# Side-chain changes in a minibinder against the glycerol operon regulatory protein

The target was the glycerol operon regulatory protein from Pseudonocardiaceae. Its binding site was a largely helical, hydrophobic surface, bordered by polar side chains and short loops.

Target sequence: MQSVERVAGVLLCFTRGEPELGVTDIAQRLDLPKSAVHRVLEALTKTGLTTKEQERGRYRLGPRATELSLATLGTVDVRALALPVMEELRDTTGETVTLSFLIGSMRVYVAQAESRQDVRMTVEVGRRAPLYAGASGRALLMTFTETELDQYLDEVELTPLTEHTVRDRDTLREVLAADRARGYADSRGERDAYAAAVAAPITGRGSRAFACFSVCGPHARLAEAARETCGPAVVAAAATVSEMLRGT

Starting binder, 68 residues: SMEKRISIDFIRDKLKEYSGEEFAEEFEELSDELIAELGEALSRHLLGFSDNYDFSAEDGYLIIRKKN

Predicted starting complex, target first:
């Protein structure tokens, strides 16, 4: 491999289905010395194109890679269309609004409008999260066909993140059915015991969501009555962005 | 409306911008073919495009077409 191709080669390794890779794995795939791969990964992490995980010296694609992908598809900048809508929703609800993209079998936060209140939820842009736990992931799953959902459930382990995380396939299907009937996903404590959220899917020209909005905050403020108000609001915001995408 | 075109030079410039000085020369020297491959692979992986789309490169553009 020529030296000018090493950076591209390292980045491409992460597109082969595995979300996290170590230096040894990448070095073997590219037939490169470990020291050369490590040097590339350190530089890529400094730029934000990769992110180093704390455990086992593993790496994944970082937030700049997500931004590059959005910019590369360039005729529609979903984030730029979404941000004003998110800011209005944040101001209306008083809670943090997030934008997530469906990526593989996971989701990634790509933007947020933080609550102006002192006690608030925040997210790390570029952080991946599973689909089965929490409102944002379920807002994406509720748009899956039965075949797509079956495939997802065959591939995923429903590892509990909290006492409230849905732990089995049949219960998850029941919760998704309720989300679909309601028109939005509604979650309390499934990823963080002190948090609650509502979320709605963003679609392009197809029916399958590629993104979602959430309204999230401490469960003390975002209790059931507040979530019943925020749910229709997040649906309307998601629909606004979806309509903009179909019109461009 | 079934075909979208993205300049390969635009993708290269974004790679250079996001990488800063550390990789700008390397991305400048990469072939259009490899830049297009990066654009396609990262986009498919990170944005979840289905197998219903074909990507190809021609005349300095990455071209995205919906399959029938």
């Amino acid at each position: 491999m020529q030296s000018v191709e090493r950076v591209a080669g390292v980045l491409l390794c992460f597109t082969r289905g595995e979300p996290e890779l170590g230096v040894t794995d990448i070095a073997q795939r590219l037939d490169l010395p470990k020291s050369a791969v490590h040097r590339v990964l350190e530089a890529l992490t400094k730029t934000g194109l990769t992110t180093k995980e704390q455990e086992r010296g593993r790496y994944r694609l970082g937030p700049r890679a997500t931004e590059l992908s959005l910019a590369t598809l360039g005729t529609v900048d979903v984030r730029a269309l979404a941000l004003p809508v998110m800011e209005e929703l944040r101001d209306t609800t008083g809670e943090t609004v997030t934008l997530s993209f469906l990526i593989g079998s996971m989701r990634v936060y790509v933007a947020q409008a933080e609550s102006r209140q002192d006690v608030r939820m925040t997210v790390e842009v570029g952080r991946r999260a599973p689909l089965y736990a929490g409102a944002s992931g379920r807002a994406l799953l509720m748009t899956f066909t039965e075949t797509e959902l079956d495939q997802y459930l065959d591939e995923v382990e429903l590892t509990p993140l909290t006492e409230h995380t849905v732990r089995d396939r049949d219960t998850l299907r029941e919760v998704l059915a309720a989300d679909r009937a309601r028109g939005y996903a509604d979650s309390r404590g499934e990823r963080d015991a002190y948090a609650a959220a509502v979320a709605a899917p963003i679609t392009g020209r197809g029916s399958r969501a590629f993104a979602c909005f959430s309204v999230c905050g401490p469960h003390a403020r975002l209790a059931e009555a507040a979530r019943e108000t925020c749910g229709p609001a997040v649906v309307a915001a998601a629909a606004t962005v979806s309509e903009m995408l179909r019109g461009t | 409306s079934m075909e979208k075109r993205i300049s390969i030079d635009f993708i290269r410039d974004k790679l250079k911008e996001y990488s800063g000085e550390e990789f700008a020369e390397e991305f400048e020297e990469l072939s259009d073919e490899l830049i297009a491959e990066l654009g396609e692979a990262l986009s498919r992986h990170l944005l979840g495009f289905s197998d219903n789309y074909d990507f190809s490169a021609e005349d300095g553009y990455l071209i995205i077409r919906k399959k029938n």

Binder helix 1 lay along the target from Arg64 to Ala71, and helix 2 covered target Val7, Ala43 and Leu44. Helix 3 met the target's first helix around Leu11 and Leu12 and reached across to its Ser69 and Leu73.

All structures and outcomes described here were computed, not measured. Each variant introduced changes into the running best binder and was compared with it.

## 1. L46I and G48R

Combining L46I with G48R gave a predicted loss relative to the starting design. Binder Ile46 kept the leucine's contacts with target Leu61, Ala65 and Ser69 and added Thr66. Neither glycine nor arginine at binder position 48 engaged the target consistently, so the contacts did not explain the loss.

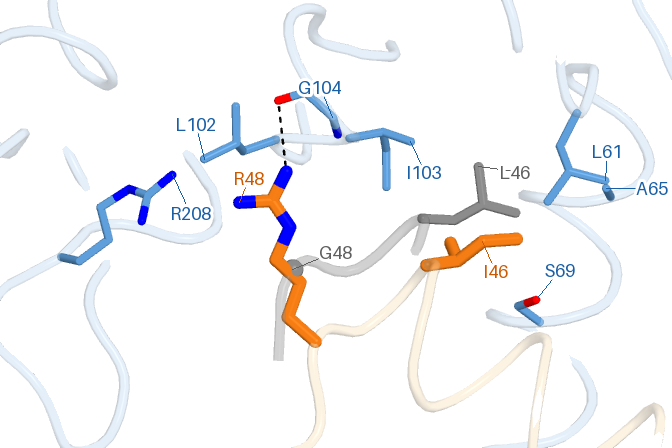
L46I and G48R near target Leu61, Ala65, Ser69 and Ile103, with old side chains in gray, new ones in orange and target residues in blue. Throughout, dashed lines are the polar contacts of just the one model drawn; the text follows the consensus of the predictions, so the two can differ.

## 2. K14L and L46I

K14L with L46I was expected to enhance affinity. Binder Lys14 had rested on target Leu68, whereas Leu14 met Ala71 and Thr72. Binder Ile46 now lay against target Ser69, Leu70 and Leu73, and binder His45 gained a hydrogen bond to target Thr66. An uncharged leucine may have suited the methyl groups of its new neighbors, although neither change was tested alone. Both were carried forward in the running best.

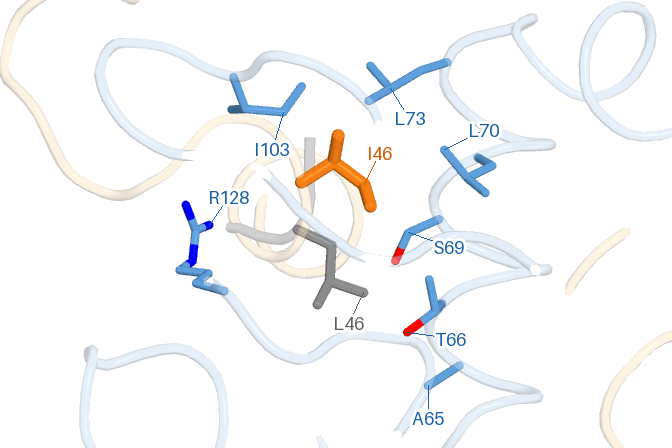
L46I among target Ala65, Thr66, Ser69, Leu70 and Leu73.

## 3. E17D and E26W

The variant carrying E17D and E26W was predicted to be severely damaging. Binder Asp17 lost the glutamate's marginal contact with target Arg64. Binder Trp26 packed against target Val4 and Val7, which its predecessor had only grazed, but binder Leu30 left target Glu5 and binder His45 left target Ser69. The added hydrophobic contact may have come at the expense of fit elsewhere.

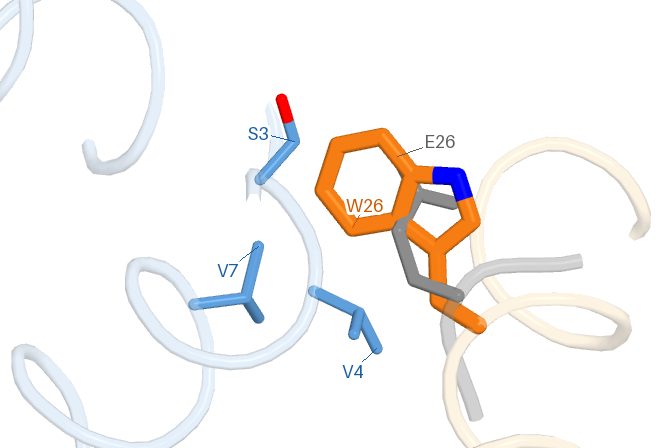
E26W beside target Ser3, Val4 and Val7.

## 4. F10W and Y18W

Introducing F10W and Y18W produced a large predicted loss. Binder Trp10 made firmer contact with target Ala71. Binder Trp18 retained target Arg64, Glu67 and Leu68, but lacked the tyrosine's contact with Ala71 and its backbone hydrogen bond to Arg64. The binder shifted, and its Leu14 left target Ala71 and Thr72, suggesting that helix 1 could not seat both bulky indoles in its former position.

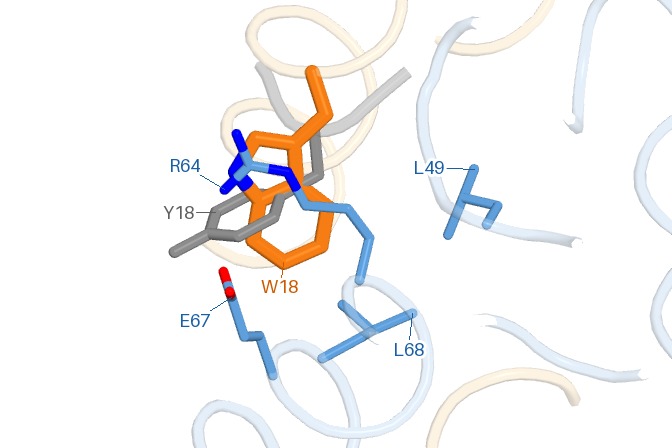
Y18W near target Leu49, Arg64, Glu67 and Leu68, with the old binder superposed on the new pose.

## 5. F10L and E22G

F10L and E22G together were predicted to be tolerated, with little net effect, and the running best stood. Binder position 10 lost its faint contacts with target Ala71 and Thr72, while Gly22 gave up the glutamate's packing against target Ala43. Binder Leu14 also left target Thr72. These contacts appeared dispensable in this setting.

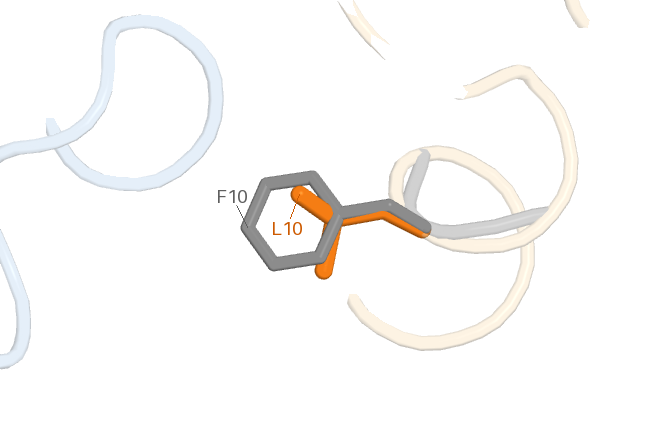
F10L after superposition of the old binder, with no target residue close enough to be drawn.

## 6. I6M and Y18K

Pairing I6M with Y18K was expected to reduce affinity sharply. Binder Met6 met target Thr72, as isoleucine had. Binder Lys18 preserved the backbone hydrogen bond and the packing on target Arg64 and Leu68, but no longer reached Glu67 or Ala71. A flexible, charged chain probably covered this helical face less well than a flat ring, though I6M may have contributed.

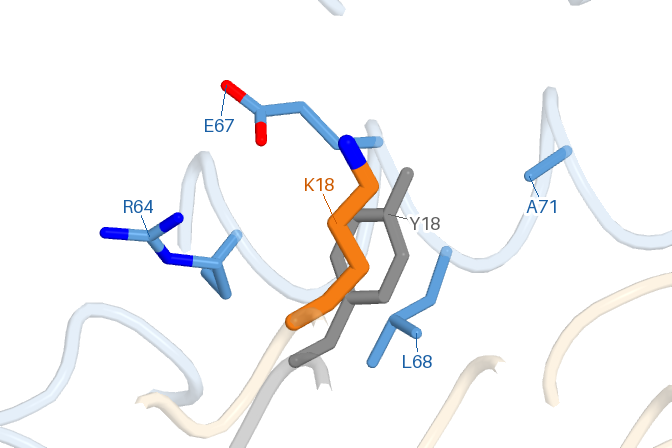
Y18K facing target Arg64, Glu67, Leu68 and Ala71.

## 7. L14S and A41T

L14S with A41T resulted in a predicted loss. Binder Ser14 touched target Leu68 in place of Ala71 and Thr72, while binder Thr41 kept the alanine's contact with target Thr15. Binder His45 also left target Ser69. Reduced hydrophobic coverage was one plausible cause; another was that both new residues generally favor helices less than those they replaced.

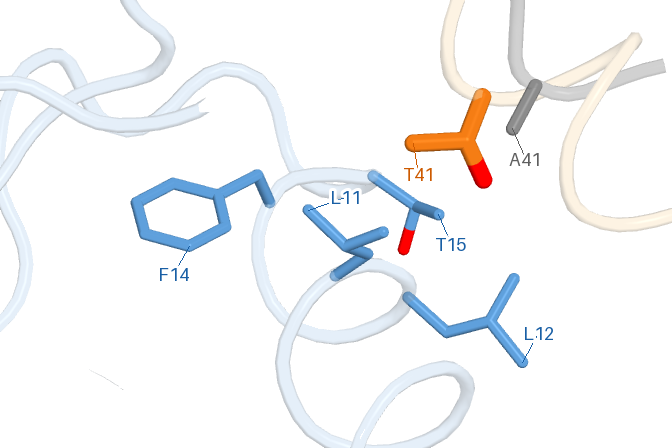
A41T beside target Leu11, Leu12, Phe14 and Thr15.

## 8. I6F and F23M

The changes I6F and F23M were predicted to be highly damaging. Binder Phe6 added target Leu73 to the existing Thr72 contact. Binder Met23 retained target Val7 and Ala43 but lost Leu44. This nonpolar patch may have preferred a broad, rigid ring to a slender chain, although the two changes were not separated.

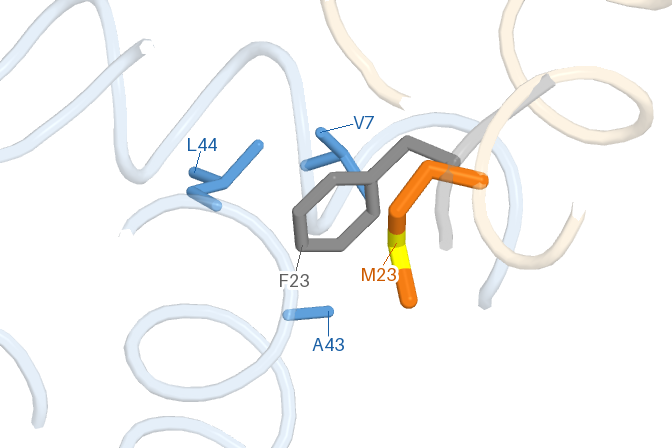
F23M against target Val7, Ala43 and Leu44, with the old binder superposed.

## 9. E37D and L47K

With E37D and L47K, the predicted loss was large. The shorter binder Asp37 scarcely reached target Leu12, on which glutamate had packed. Binder Lys47 lost the leucine's contact with target Leu73 and found no stable replacement, and the binder moved on the site. Either shortening one side chain or placing charge beside a hydrophobic surface could have been responsible.

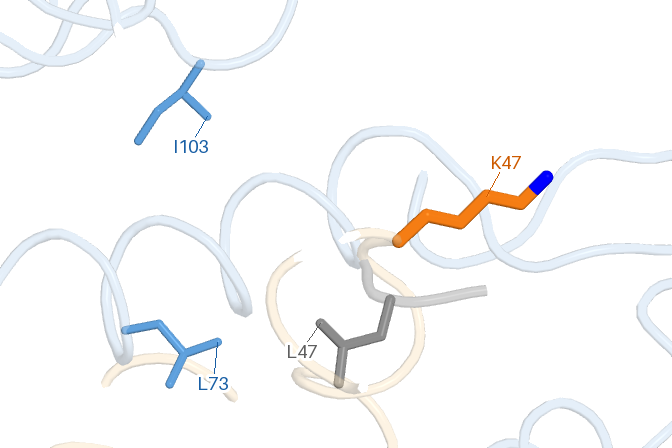
L47K near target Leu73 and Ile103.

## 10. F23L and S43N

F23L combined with S43N was expected to reduce affinity. Binder Leu23 still reached target Val7, Ala43 and Leu44, while binder Asn43 exchanged the serine's packing on target Leu73 for a hydrogen bond to Thr72. The binder shifted, taking its Leu30 away from target Glu5. Leucine may have filled the patch less completely than phenylalanine despite touching the same residues, but S43N could also have mattered.

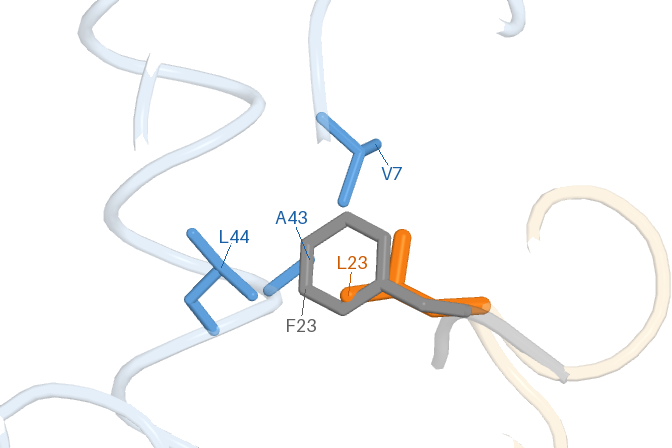
F23L at target Val7, Ala43 and Leu44, with the old binder overlaid on the new pose.

## 11. F23L and F27Y

When F23L was paired with F27Y, a large predicted loss followed. Binder Leu23 kept target Ala43 and Leu44 but lost Val7. Binder Tyr27 met target Val7 as phenylalanine had, although its added hydroxyl may have been poorly suited to nonpolar surroundings. Every replacement of binder Phe23 had accompanied a loss, consistent with a preference for its ring.

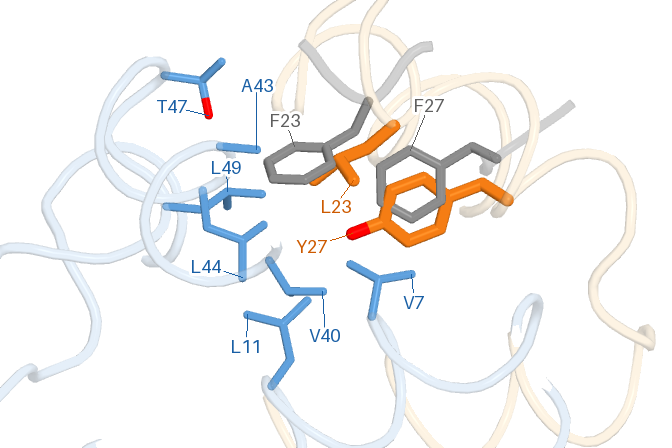
F23L and F27Y among target Val7, Leu11, Val40, Ala43 and Leu44.

## 12. Y18N and L30I

Y18N and L30I were jointly expected to reduce affinity greatly. In a shifted pose, binder Asn18 stayed on target Arg64 but abandoned Glu67, Leu68 and Ala71 for Leu49 and a backbone hydrogen bond to Thr47. Binder Ile30 only brushed target Val4 and Ala8, whereas leucine had packed on Glu5 and Ala8. A new salt bridge between binder Glu22 and target Arg39 apparently could not offset the lost packing.

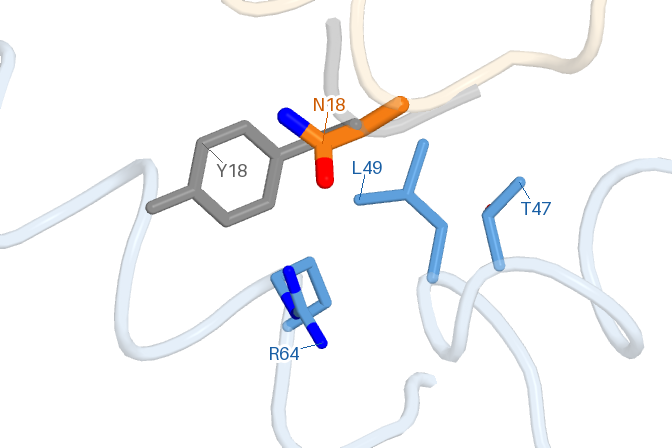
Y18N near target Thr47, Leu49 and Arg64, with the old binder superposed.

## 13. F10H and A41M

F10H with A41M was predicted to be advantageous. Binder His10 remained peripheral, just grazing target Ala71. Binder Ala41 had touched target Thr15, whereas the longer Met41 reached Leu11, and binder Glu22 gained contact with target Thr47. Hydrophobic packing by methionine offered a plausible explanation, though it was not isolated from F10H. The backbone hydrogen bond between binder Tyr18 and target Arg64 disappeared, suggesting that it was not essential. Both changes entered the running best.

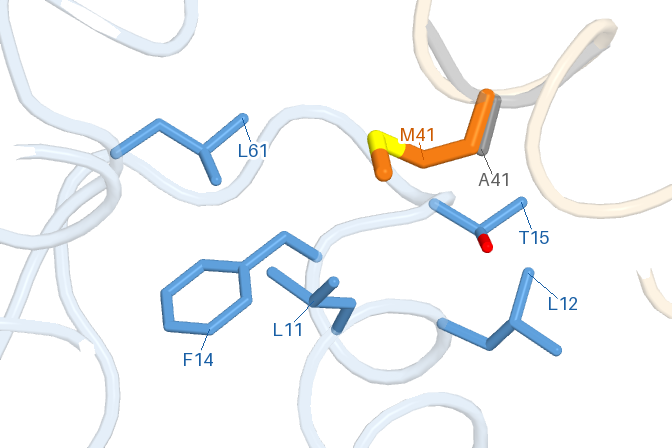
A41M among target Leu11, Leu12, Phe14, Thr15 and Leu61, with the old binder overlaid.

## 14. E37Q and F49H

E37Q and F49H left predicted affinity about the same and were not carried forward. Binder Gln37 packed on target Leu12 as glutamate had; alongside the earlier aspartate variant, this suggested that length mattered more than charge there. Binder His49 kept the phenylalanine's contacts with target Arg16 and Gly17 but lost its packing on Thr15.

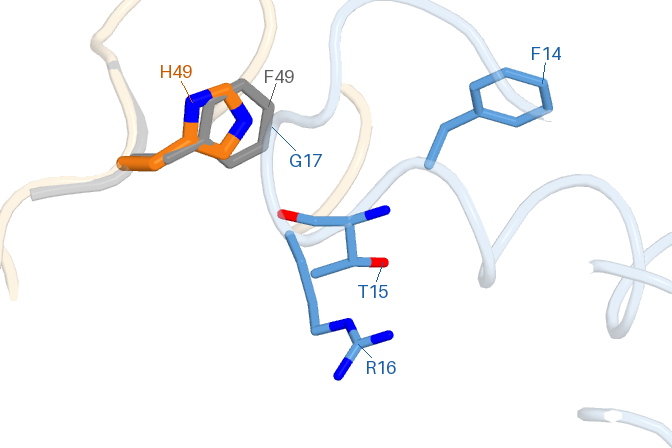
F49H beside target Phe14, Thr15, Arg16 and Gly17, with the old binder superposed.

## 15. Y18F and F49H

The combination of Y18F and F49H was predicted to be neutral, leaving the running best in place. Binder Phe18 reproduced the tyrosine's packing on target Arg64, Glu67, Leu68 and Ala71, implying that the hydroxyl contributed little. Binder His49 stayed on target Arg16 and Gly17 and traded packing on Thr15 for a hydrogen bond to its backbone, without evident benefit.

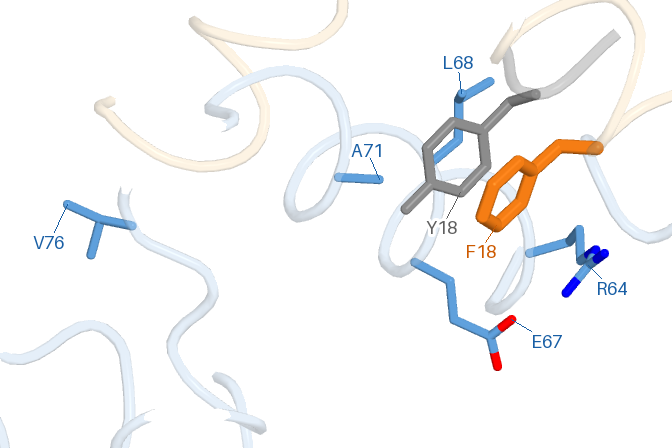
Y18F facing target Arg64, Glu67, Leu68 and Ala71.

## The final design and the target's preferences

Variant 13 was the best overall and represented a predicted gain over the start, with a confidently modelled interface. It carried F10H, K14L, A41M and L46I.

Final sequence: SMEKRISIDHIRDLLKEYSGEEFAEEFEELSDELIAELGEMLSRHILGFSDNYDFSAEDGYLIIRKKN

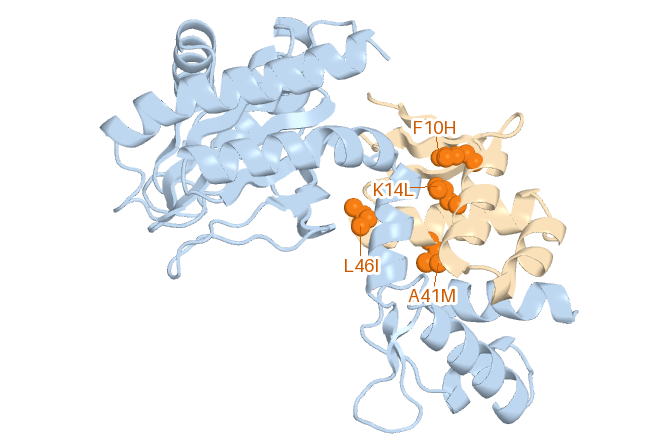
The final complex, with the target in pale blue, the binder in pale orange and side chains that differ from the start as orange spheres.

The predictions favored closely fitted hydrophobic packing across all three binder helices, although paired changes left each positional preference an inference. On helix 1, they favored leucine at position 14 against target Ala71 and Thr72, and tyrosine or phenylalanine at 18 along the same target helix. On helix 2, they favored phenylalanines at 23 and 27 around target Val7, with the former also covering Ala43 and Leu44.

On helix 3, the preferred designs had glutamate or glutamine at 37 beside target Leu12, methionine at 41 reaching target Leu11, and aliphatic side chains at 46 and 47 near target Leu73 and Ile103. Binder Leu38, Leu42 and His45 also carried the interface but were never varied. Binder positions 10, 22 and 49 appeared more permissive.

The predictions disfavored variants that placed tryptophan, lysine or asparagine at binder position 18, removed the ring at 23, put tryptophan at 26, or shortened 37 while charging 47. New hydrogen bonds or salt bridges did not rescue variants that had lost established packing, so the computed results favored preserving that packing first.